# Nanobody variants against Sb8

The target was the protein Sb8, or possibly one domain of it. Its site combined a helical surface, bearing both hydrophobic and charged side chains, with the N-terminal segment and a nearby loop.

Target sequence: MPFPTLELLRQQCRIDSDNHTEDDLLDNYARAAIKRVENYLNRRLYEQAVPEGDPDGLLATDDVTLAIMLAVGYWYENREAQTLPTGFKALLEPYRFIPL

Starting nanobody (VHH) sequence: QLQLQESGPGLVKPSETLSLTCTVSGGSVSSIFVYWGWIRQPPGKGLEWIGHIDYRGITYYNPSLENRVTISVDTSKNQFSLKLSSVTAADTAVYYCARALRTSGIPTVDDFDYRGQGTLVTVSS

Predicted structure:
Amino acid sequence: MPFPTLELLRQQCRIDSDNHTEDDLLDNYARAAIKRVENYLNRRLYEQAVPEGDPDGLLATDDVTLAIMLAVGYWYENREAQTLPTGFKALLEPYRFIPL
Amino acid sequence: QLQLQESGPGLVKPSETLSLTCTVSGGSVSSIFVYWGWIRQPPGKGLEWIGHIDYRGITYYNPSLENRVTISVDTSKNQFSLKLSSVTAADTAVYYCARALRTSGIPTVDDFDYRGQGTLVTVSS
């Protein structure tokens, strides 16, 4: 599963499916969450294929998708917080840069 | 309110490069939830997907055109563009810039359902 859709993020945040008034906020949180994943892993995330020019890239998997959703949901409920939810790093740890 | 507006020359000589720009207003080319694309409709024919680009600048092209197509994004101007090199009369069409909402699948031409007004580009000597 690639990056979460707006519909999935609305579900995560308990926003009605026909309520689009916070889509820009969800977009901002999702971009921030993806960046936080990339910085924690030291890898670029890709939705469909890792390009040949970036062999350290990571194709987004269900664990990565869930980490993004957890971060977005957490920030949505805690709009003054700048921290990450407890499970975020635990989900991502298997994908951190693996030494050769 | 999202608006897409095509701009560029309406007449291009054969063998030259067709160049169009789409200006996005009421939305951001940086949104992770969309693909920004170009489609065209030759006279009397159906819609043809040319290609699209995501917020990171990763491009996807119609295989029949890929050796002649470049799509790019300019986040500072909130624009994306099309260059189609080595044009012939077969490239005469109404060109549209368009948006597809990102889903878990690969978008098709029908997914690019939010479009600009279109601009006719005629390839003629």

Residues were numbered sequentially along each chain, not by an antibody scheme. At the start, the binder's CDR1 lay against the target helices around Leu6 and Asp27, CDR2 reached target Glu38 and the loop at Arg44 to Tyr46, and CDR3 met target Phe3, Pro4 and Glu47. All structures were computer models, and all effects on binding were predicted from them rather than measured. Each round mutated the incumbent, the best design up to that point, and was compared with it.

1. Binding with Arg102→Phe was predicted to worsen. This CDR3 arginine had formed a salt bridge with target Glu47 and hydrogen bonds to the backbone of target Phe3 and Pro4. Phenylalanine could supply neither, a plausible reason for the loss, although the variant could not be placed reliably on the target. The starting design stayed.

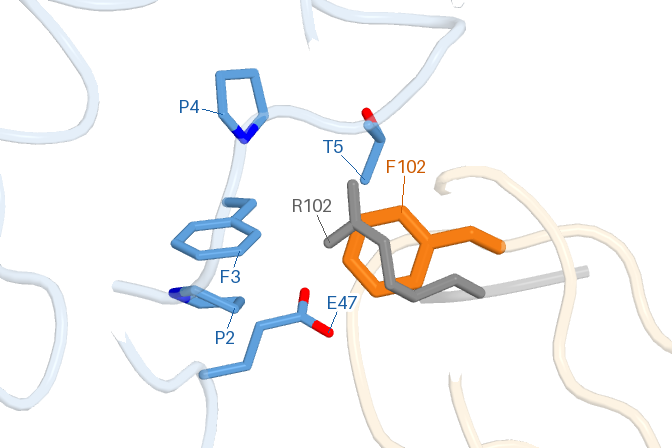
Arg102→Phe near target Phe3, Pro4 and Glu47, with the old side chain gray, the new one orange and target residues blue. Dashes in these pictures mark polar contacts in a single prediction; only those that persist from model to model count as bonds in the text.

2. With Ile58→Phe/Arg102→Tyr, predicted binding came out weaker than for the incumbent. Ile58 in CDR2 had rested against target Tyr46, and tyrosine at 102 removed the charge that paired with target Glu47. No dependable pose emerged, and the effect of the bulkier residue at 58 could not be separated out. Both mutations were dropped.

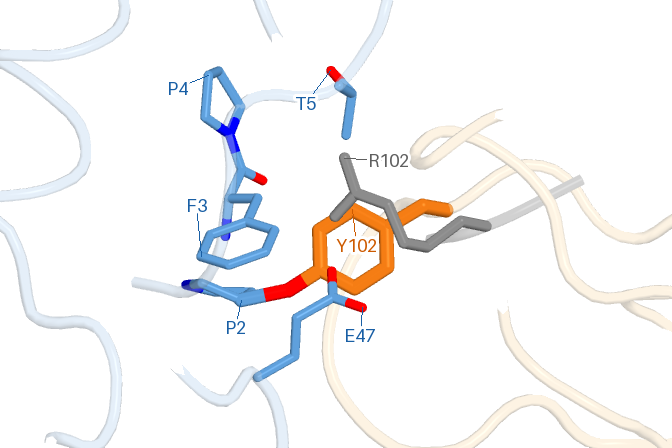
Arg102→Tyr beside target Phe3, Pro4 and Glu47.

3. With Val34→Tyr/Arg102→Lys in place, the binder was predicted to outbind the incumbent. Lys102 kept the packing and salt bridge with target Glu47 but gave up arginine's contacts with target Phe3 and Pro4. In CDR1, Tyr34 grazed target Leu6, whereas valine had made no consistent contact. Neither mutation could be credited alone, and both were carried forward.

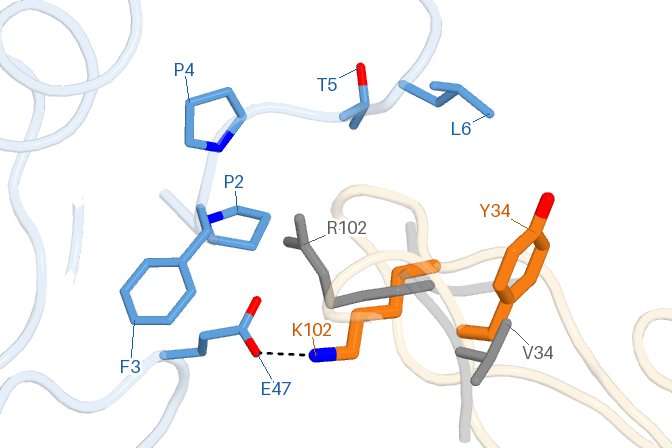
Val34→Tyr/Arg102→Lys with target Phe3, Pro4, Leu6 and Glu47.

4. The predicted consequence of Phe33→Asp/Arg56→Val for complex formation was a large loss. Phe33 in CDR1 had nestled among target Thr5, Leu6, Leu9, Leu26 and Asp27; aspartate reached only Thr5 and Leu6, hydrogen-bonding to the latter's backbone. In CDR2, Val56 touched target Phe3 and Ile34 but lacked arginine's salt bridge to target Glu38 and hydrogen bond to the Leu45 backbone. The binder shifted, and its Ser31 lost a hydrogen bond to target Asp27. Putting charge into a hydrophobic patch and removing it from a salt bridge may both have hurt. Neither mutation was kept.

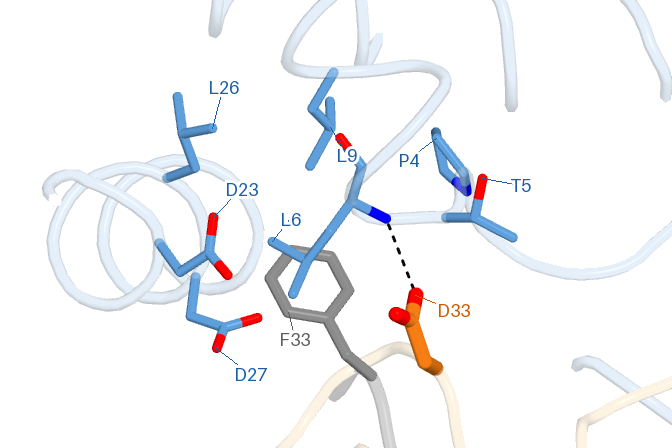
Phe33→Asp among target Thr5, Leu6, Leu9, Leu26 and Asp27.

5. Binding with Ser30→Asp/Ser104→Asn was predicted to hold. Asp30 in CDR1 turned a glancing contact with target Arg31 into a salt bridge, while Asn104 in CDR3 only skimmed the target's N-terminus, as serine had. The new charge pair may have done little more than repay the cost of displacing water. The incumbent stayed.

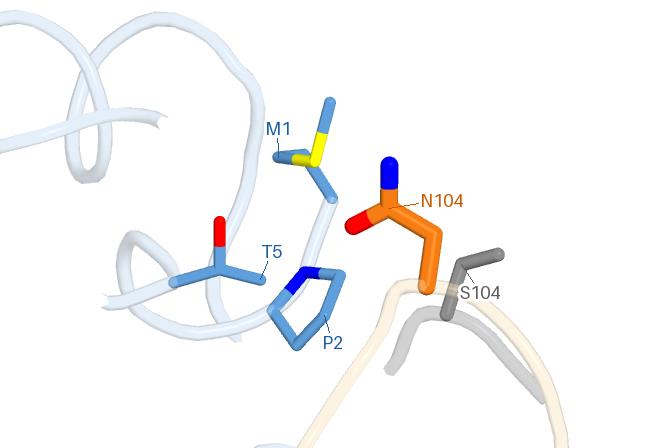
Ser104→Asn near target Met1, Pro2 and Thr5.

6. With Phe33→Glu/Arg56→Val, computed binding came out far weaker than for the incumbent. The variant had no trustworthy pose and was discarded. As in round 4, an acid replaced the ring that had faced the target's leucines, and target Glu38 lost its partner. The longer acid did not rescue the combination.

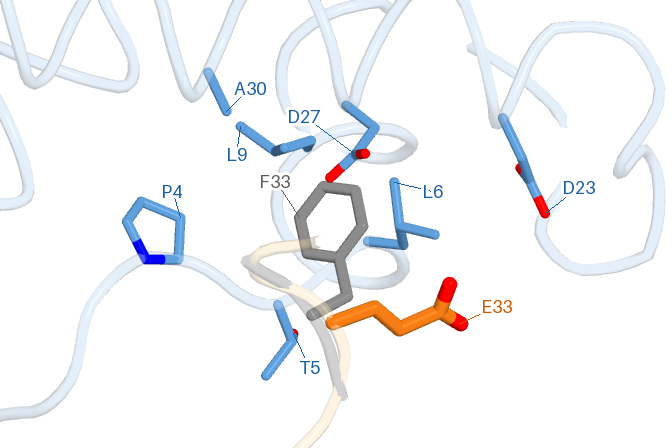
Phe33→Glu with target Leu6, Leu9, Asp23 and Asp27.

7. With Phe33→Asn/Arg56→Asn in place, the binder was predicted to fall far short of the incumbent. Its placement was too uncertain for contacts to be read. Since asparagine is neutral, a large loss at these positions did not require an added negative charge; giving up the hydrophobic packing and the bridge to target Glu38 probably sufficed. The pair was dropped.

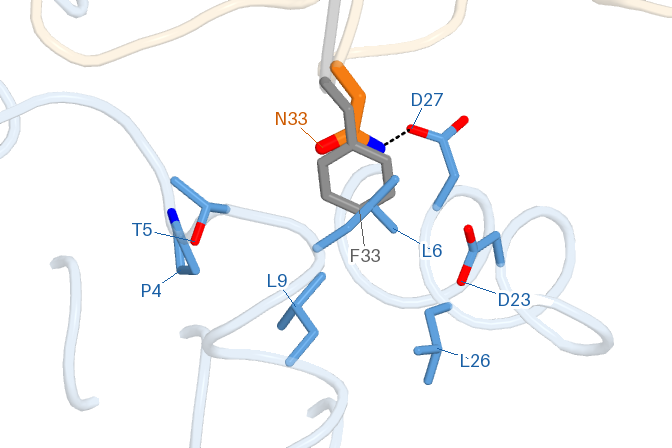
Phe33→Asn with target Leu6, Leu9, Leu26 and Asp27.

8. For complex formation, Phe33→Met meant a predicted loss. Methionine still lay against target Thr5, Leu6, Leu9 and Asp27 but did not reach Leu26. Its flexible chain may have been costlier to hold in place than the ring, so hydrophobicity alone seemed insufficient. Phe33 stayed in the binder.

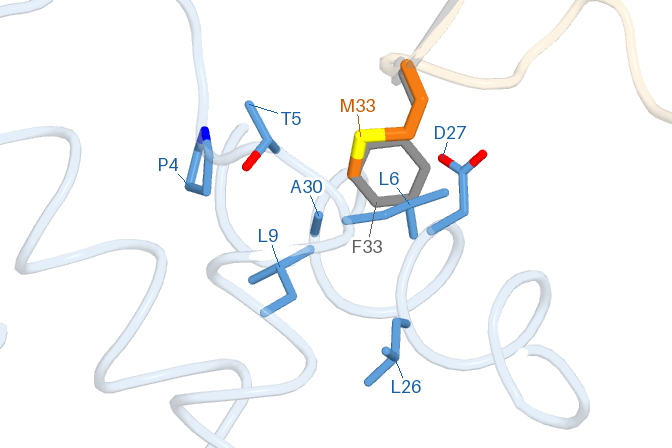
Phe33→Met among target Thr5, Leu6, Leu9, Leu26 and Asp27.

9. Binding with Tyr34→His/Tyr60→Asp worsened in the prediction. Binder Tyr34 had brushed target Leu6, and Tyr60 in CDR2 had leaned on target Gln48. Neither replacement kept a stable contact, and new packing between binder Ser30 and target Arg31 apparently did not compensate. Either tyrosine could have mattered, and both were retained.

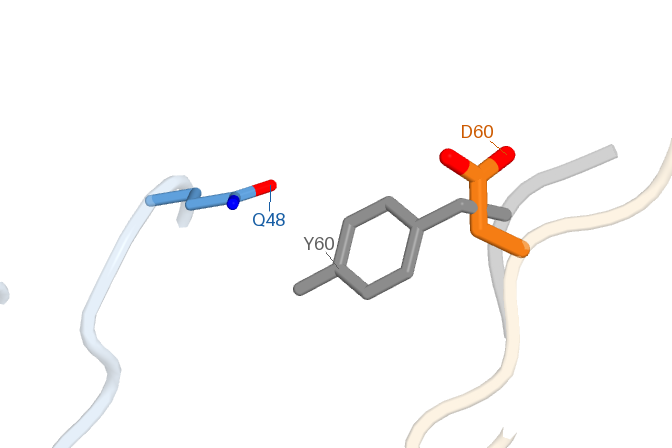
Tyr60→Asp beside target Gln48.

10. With Phe33→Val, modelled binding came out about equal to the incumbent's. Valine touched only target Leu6 and Asp27, but binder Ile32 gained contact with target Phe3, and binder Arg56 with target Arg44 and Tyr46. These gains may have offset the smaller side chain. Valine also fared better than methionine despite its shorter reach, suggesting that rigidity and fit counted more than touching target Leu26. The incumbent stayed.

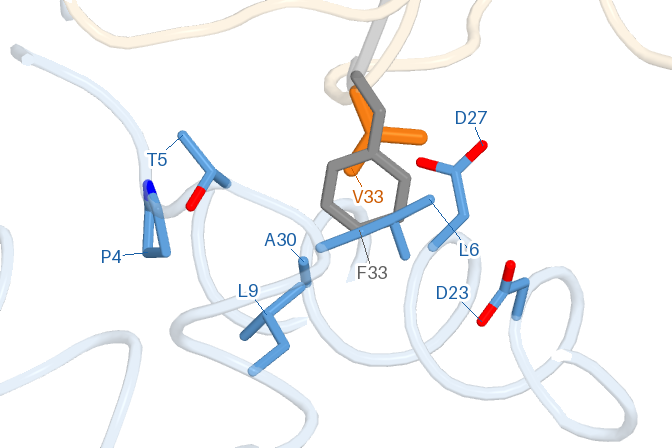
Phe33→Val with target Leu6, Leu9, Asp27 and Ala30.

11. With Ser30→Asn in place, the binder appeared to match the incumbent in predicted binding. Serine had only grazed target Arg31, and asparagine made similarly faint contact with target Asp27 and Arg31. Together with round 5, this suggested a tolerant position at the rim. The mutation was not adopted.

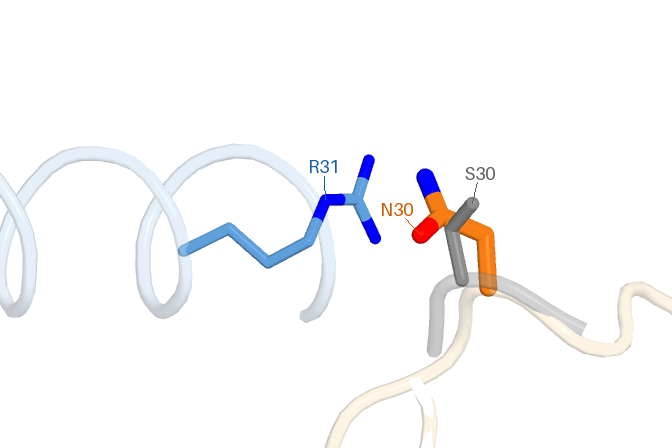
Ser30→Asn beside target Arg31.

12. Ile32→Ala/Arg56→Asn made no appreciable difference to predicted complex formation. Ala32 in CDR1 kept the backbone hydrogen bond to target Asp27 but shed isoleucine's packing against target Ala30 and Arg31, while binder Phe33 gained contact with that alanine. Asn56 exchanged the links to target Glu38 and Leu45 for packing and a backbone hydrogen bond with target Arg44. The mutations could have been individually neutral or have cancelled each other. The incumbent stayed.

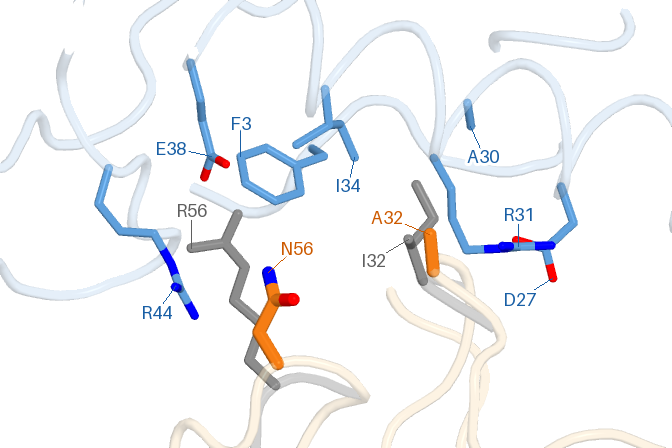
Ile32→Ala/Arg56→Asn with target Asp27, Ala30, Arg31, Glu38 and Arg44.

13. Binding with Ser31→Lys/Arg56→His was predicted to worsen sharply. In CDR1, Lys31 traded serine's hydrogen bond to target Asp27 for packing there and a salt bridge with target Asp24, but brought positive charge close to target Arg31. His56 touched target Phe3 and kept the bond to the Leu45 backbone, yet lost the Glu38 salt bridge. Repulsion and the missing bridge may both have contributed. Neither mutation was kept.

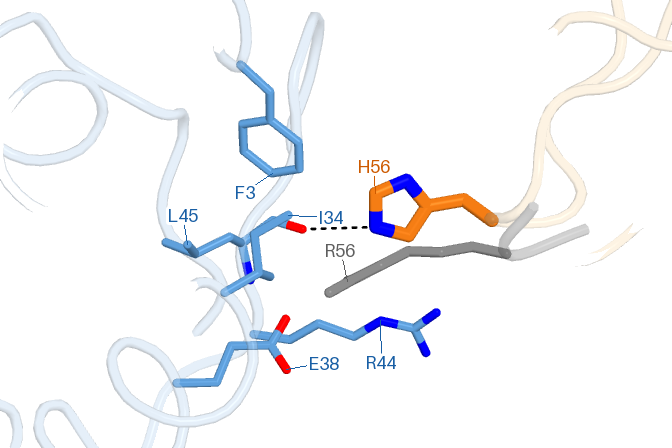
Arg56→His with target Phe3, Glu38, Arg44 and Leu45.

14. With Ile32→Ala, predicted binding came out far stronger than for the incumbent. The backbone hydrogen bond to target Asp27 survived, though packing against target Ala30 and Arg31 was lost. Binder Phe33 now reached target Ala30, and binder Arg56 added contact with target Phe3 and a backbone hydrogen bond to target Arg44. The smaller residue probably let the loops seat more closely, and it was carried forward. Round 12 had differed only by Arg56→Asn, implying that asparagine had cancelled this gain.

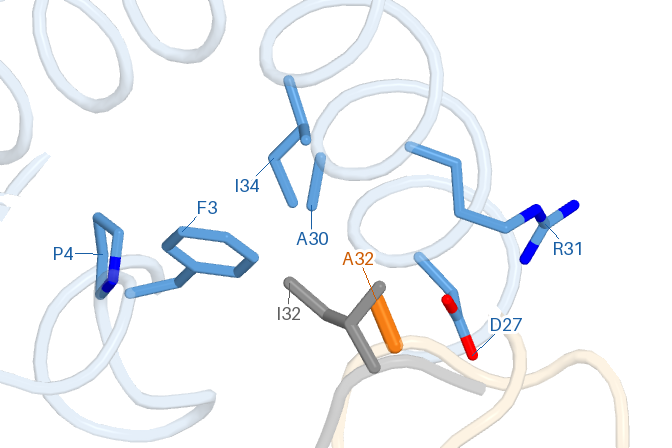
Ile32→Ala with target Phe3, Asp27, Ala30, Arg31 and Ile34.

15. With Ser31→Gly in place, the binder was predicted to underperform the incumbent. Glycine lost the hydrogen bond to target Asp27 and scarcely touched that residue, although binder Ala32 gained contact with target Arg31. The missing hydroxyl, perhaps along with a looser loop, was the likely cause. Serine was retained.

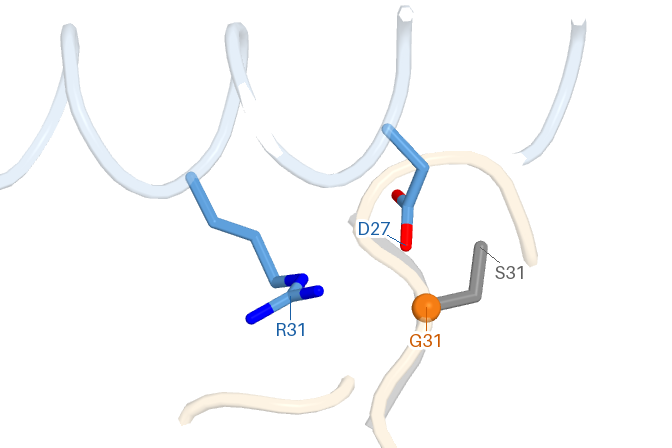
Ser31→Gly beside target Asp27 and Arg31.

16. Ser104→Glu left predicted complex formation about the same. Serine had lightly touched target Pro2 and Thr5, and glutamate added only a marginal contact with target Met1. The acid formed no salt bridge, consistent with a position at the edge of the interface. It was not adopted.

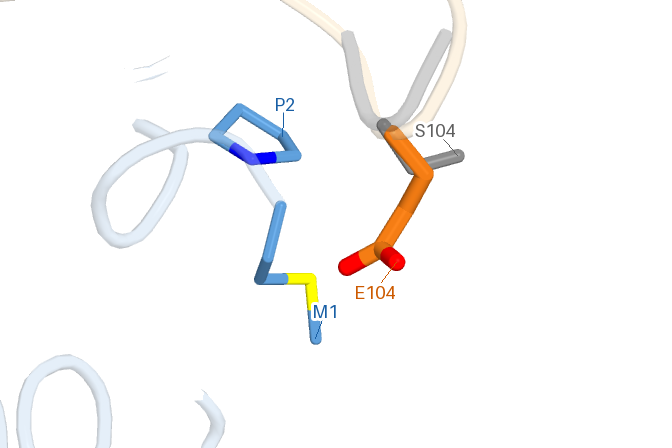
Ser104→Glu near target Met1 and Pro2.

17. Binding with Phe33→Val/Lys102→Gln was predicted to worsen greatly. No reliable pose was obtained, but the pair removed both the ring lying on the target helices and the charge facing target Glu47. Valine had been tolerated in round 10, which cast suspicion on glutamine; however, that test preceded binder Ala32, beside which the ring may have mattered more. Both mutations were dropped.

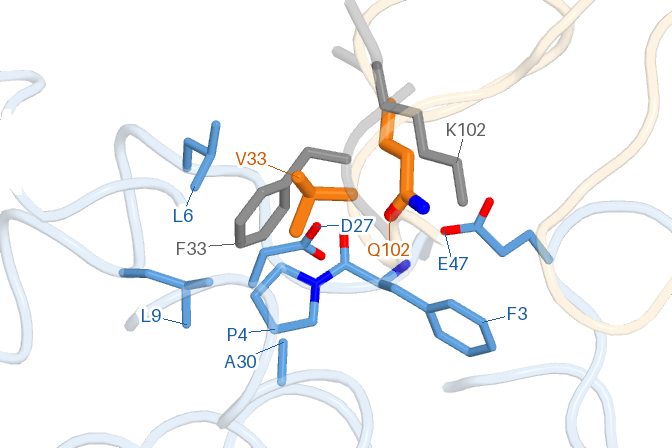
Phe33→Val/Lys102→Gln with target Leu6, Leu9, Asp27, Ala30 and Glu47.

18. With Arg56→Ser, computed binding came out weaker than for the incumbent. Serine hydrogen-bonded to target Arg44 and removed the like charge beside it, but lost the Glu38 salt bridge, the Leu45 backbone bond and the Phe3 packing on the target. Arginine's reach and charge apparently outweighed any repulsion, and it stayed.

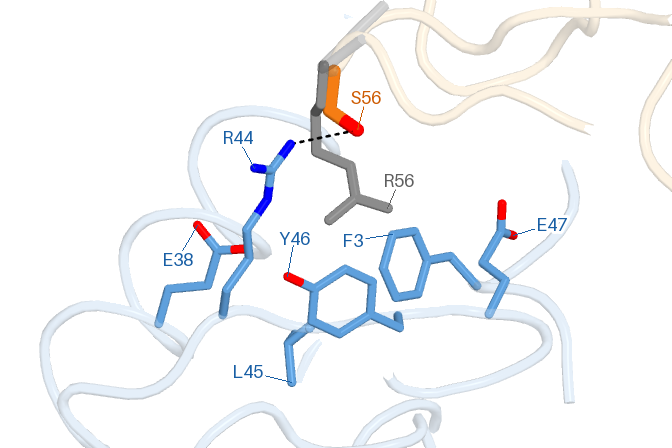
Arg56→Ser with target Phe3, Glu38, Arg44 and Leu45.

The best design overall came from round 14 and carried Ile32→Ala/Val34→Tyr/Arg102→Lys. Its predicted binding was far better than that of the start, and its interface was modelled with moderate confidence.

Final sequence: QLQLQESGPGLVKPSETLSLTCTVSGGSVSSAFYYWGWIRQPPGKGLEWIGHIDYRGITYYNPSLENRVTISVDTSKNQFSLKLSSVTAADTAVYYCARALKTSGIPTVDDFDYRGQGTLVTVSS

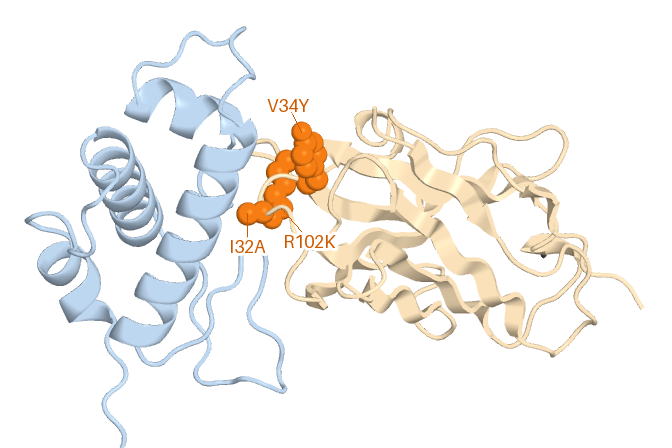
The whole final complex, with the target pale blue, the binder pale orange and the side chains of Ile32→Ala/Val34→Tyr/Arg102→Lys as orange spheres.

In CDR1, the predictions favored Ser31 to hydrogen-bond with target Asp27, a small alanine at 32, and a rigid hydrophobic side chain at 33 against the target's leucines. Phenylalanine served there, and valine matched it in the Ile32 background. They also favored positive charges facing the target's acids: binder Arg56 at Glu38, and a basic residue at binder position 102 at Glu47, best as lysine alongside binder Tyr34. Binder Ile58 and Tyr60 added packing against target Tyr46 and Gln48, though neither was tested alone, while binder positions 30 and 104 accepted polar substitutions without benefit. The changes to avoid, by these predictions, were glycine at 31, isoleucine's bulk at 32, methionine at 33, short neutral side chains at 56 and aromatics at 102. Polar residues at 33 and lysine at 31 also looked unfavorable, but were seen only together with the loss of Arg56.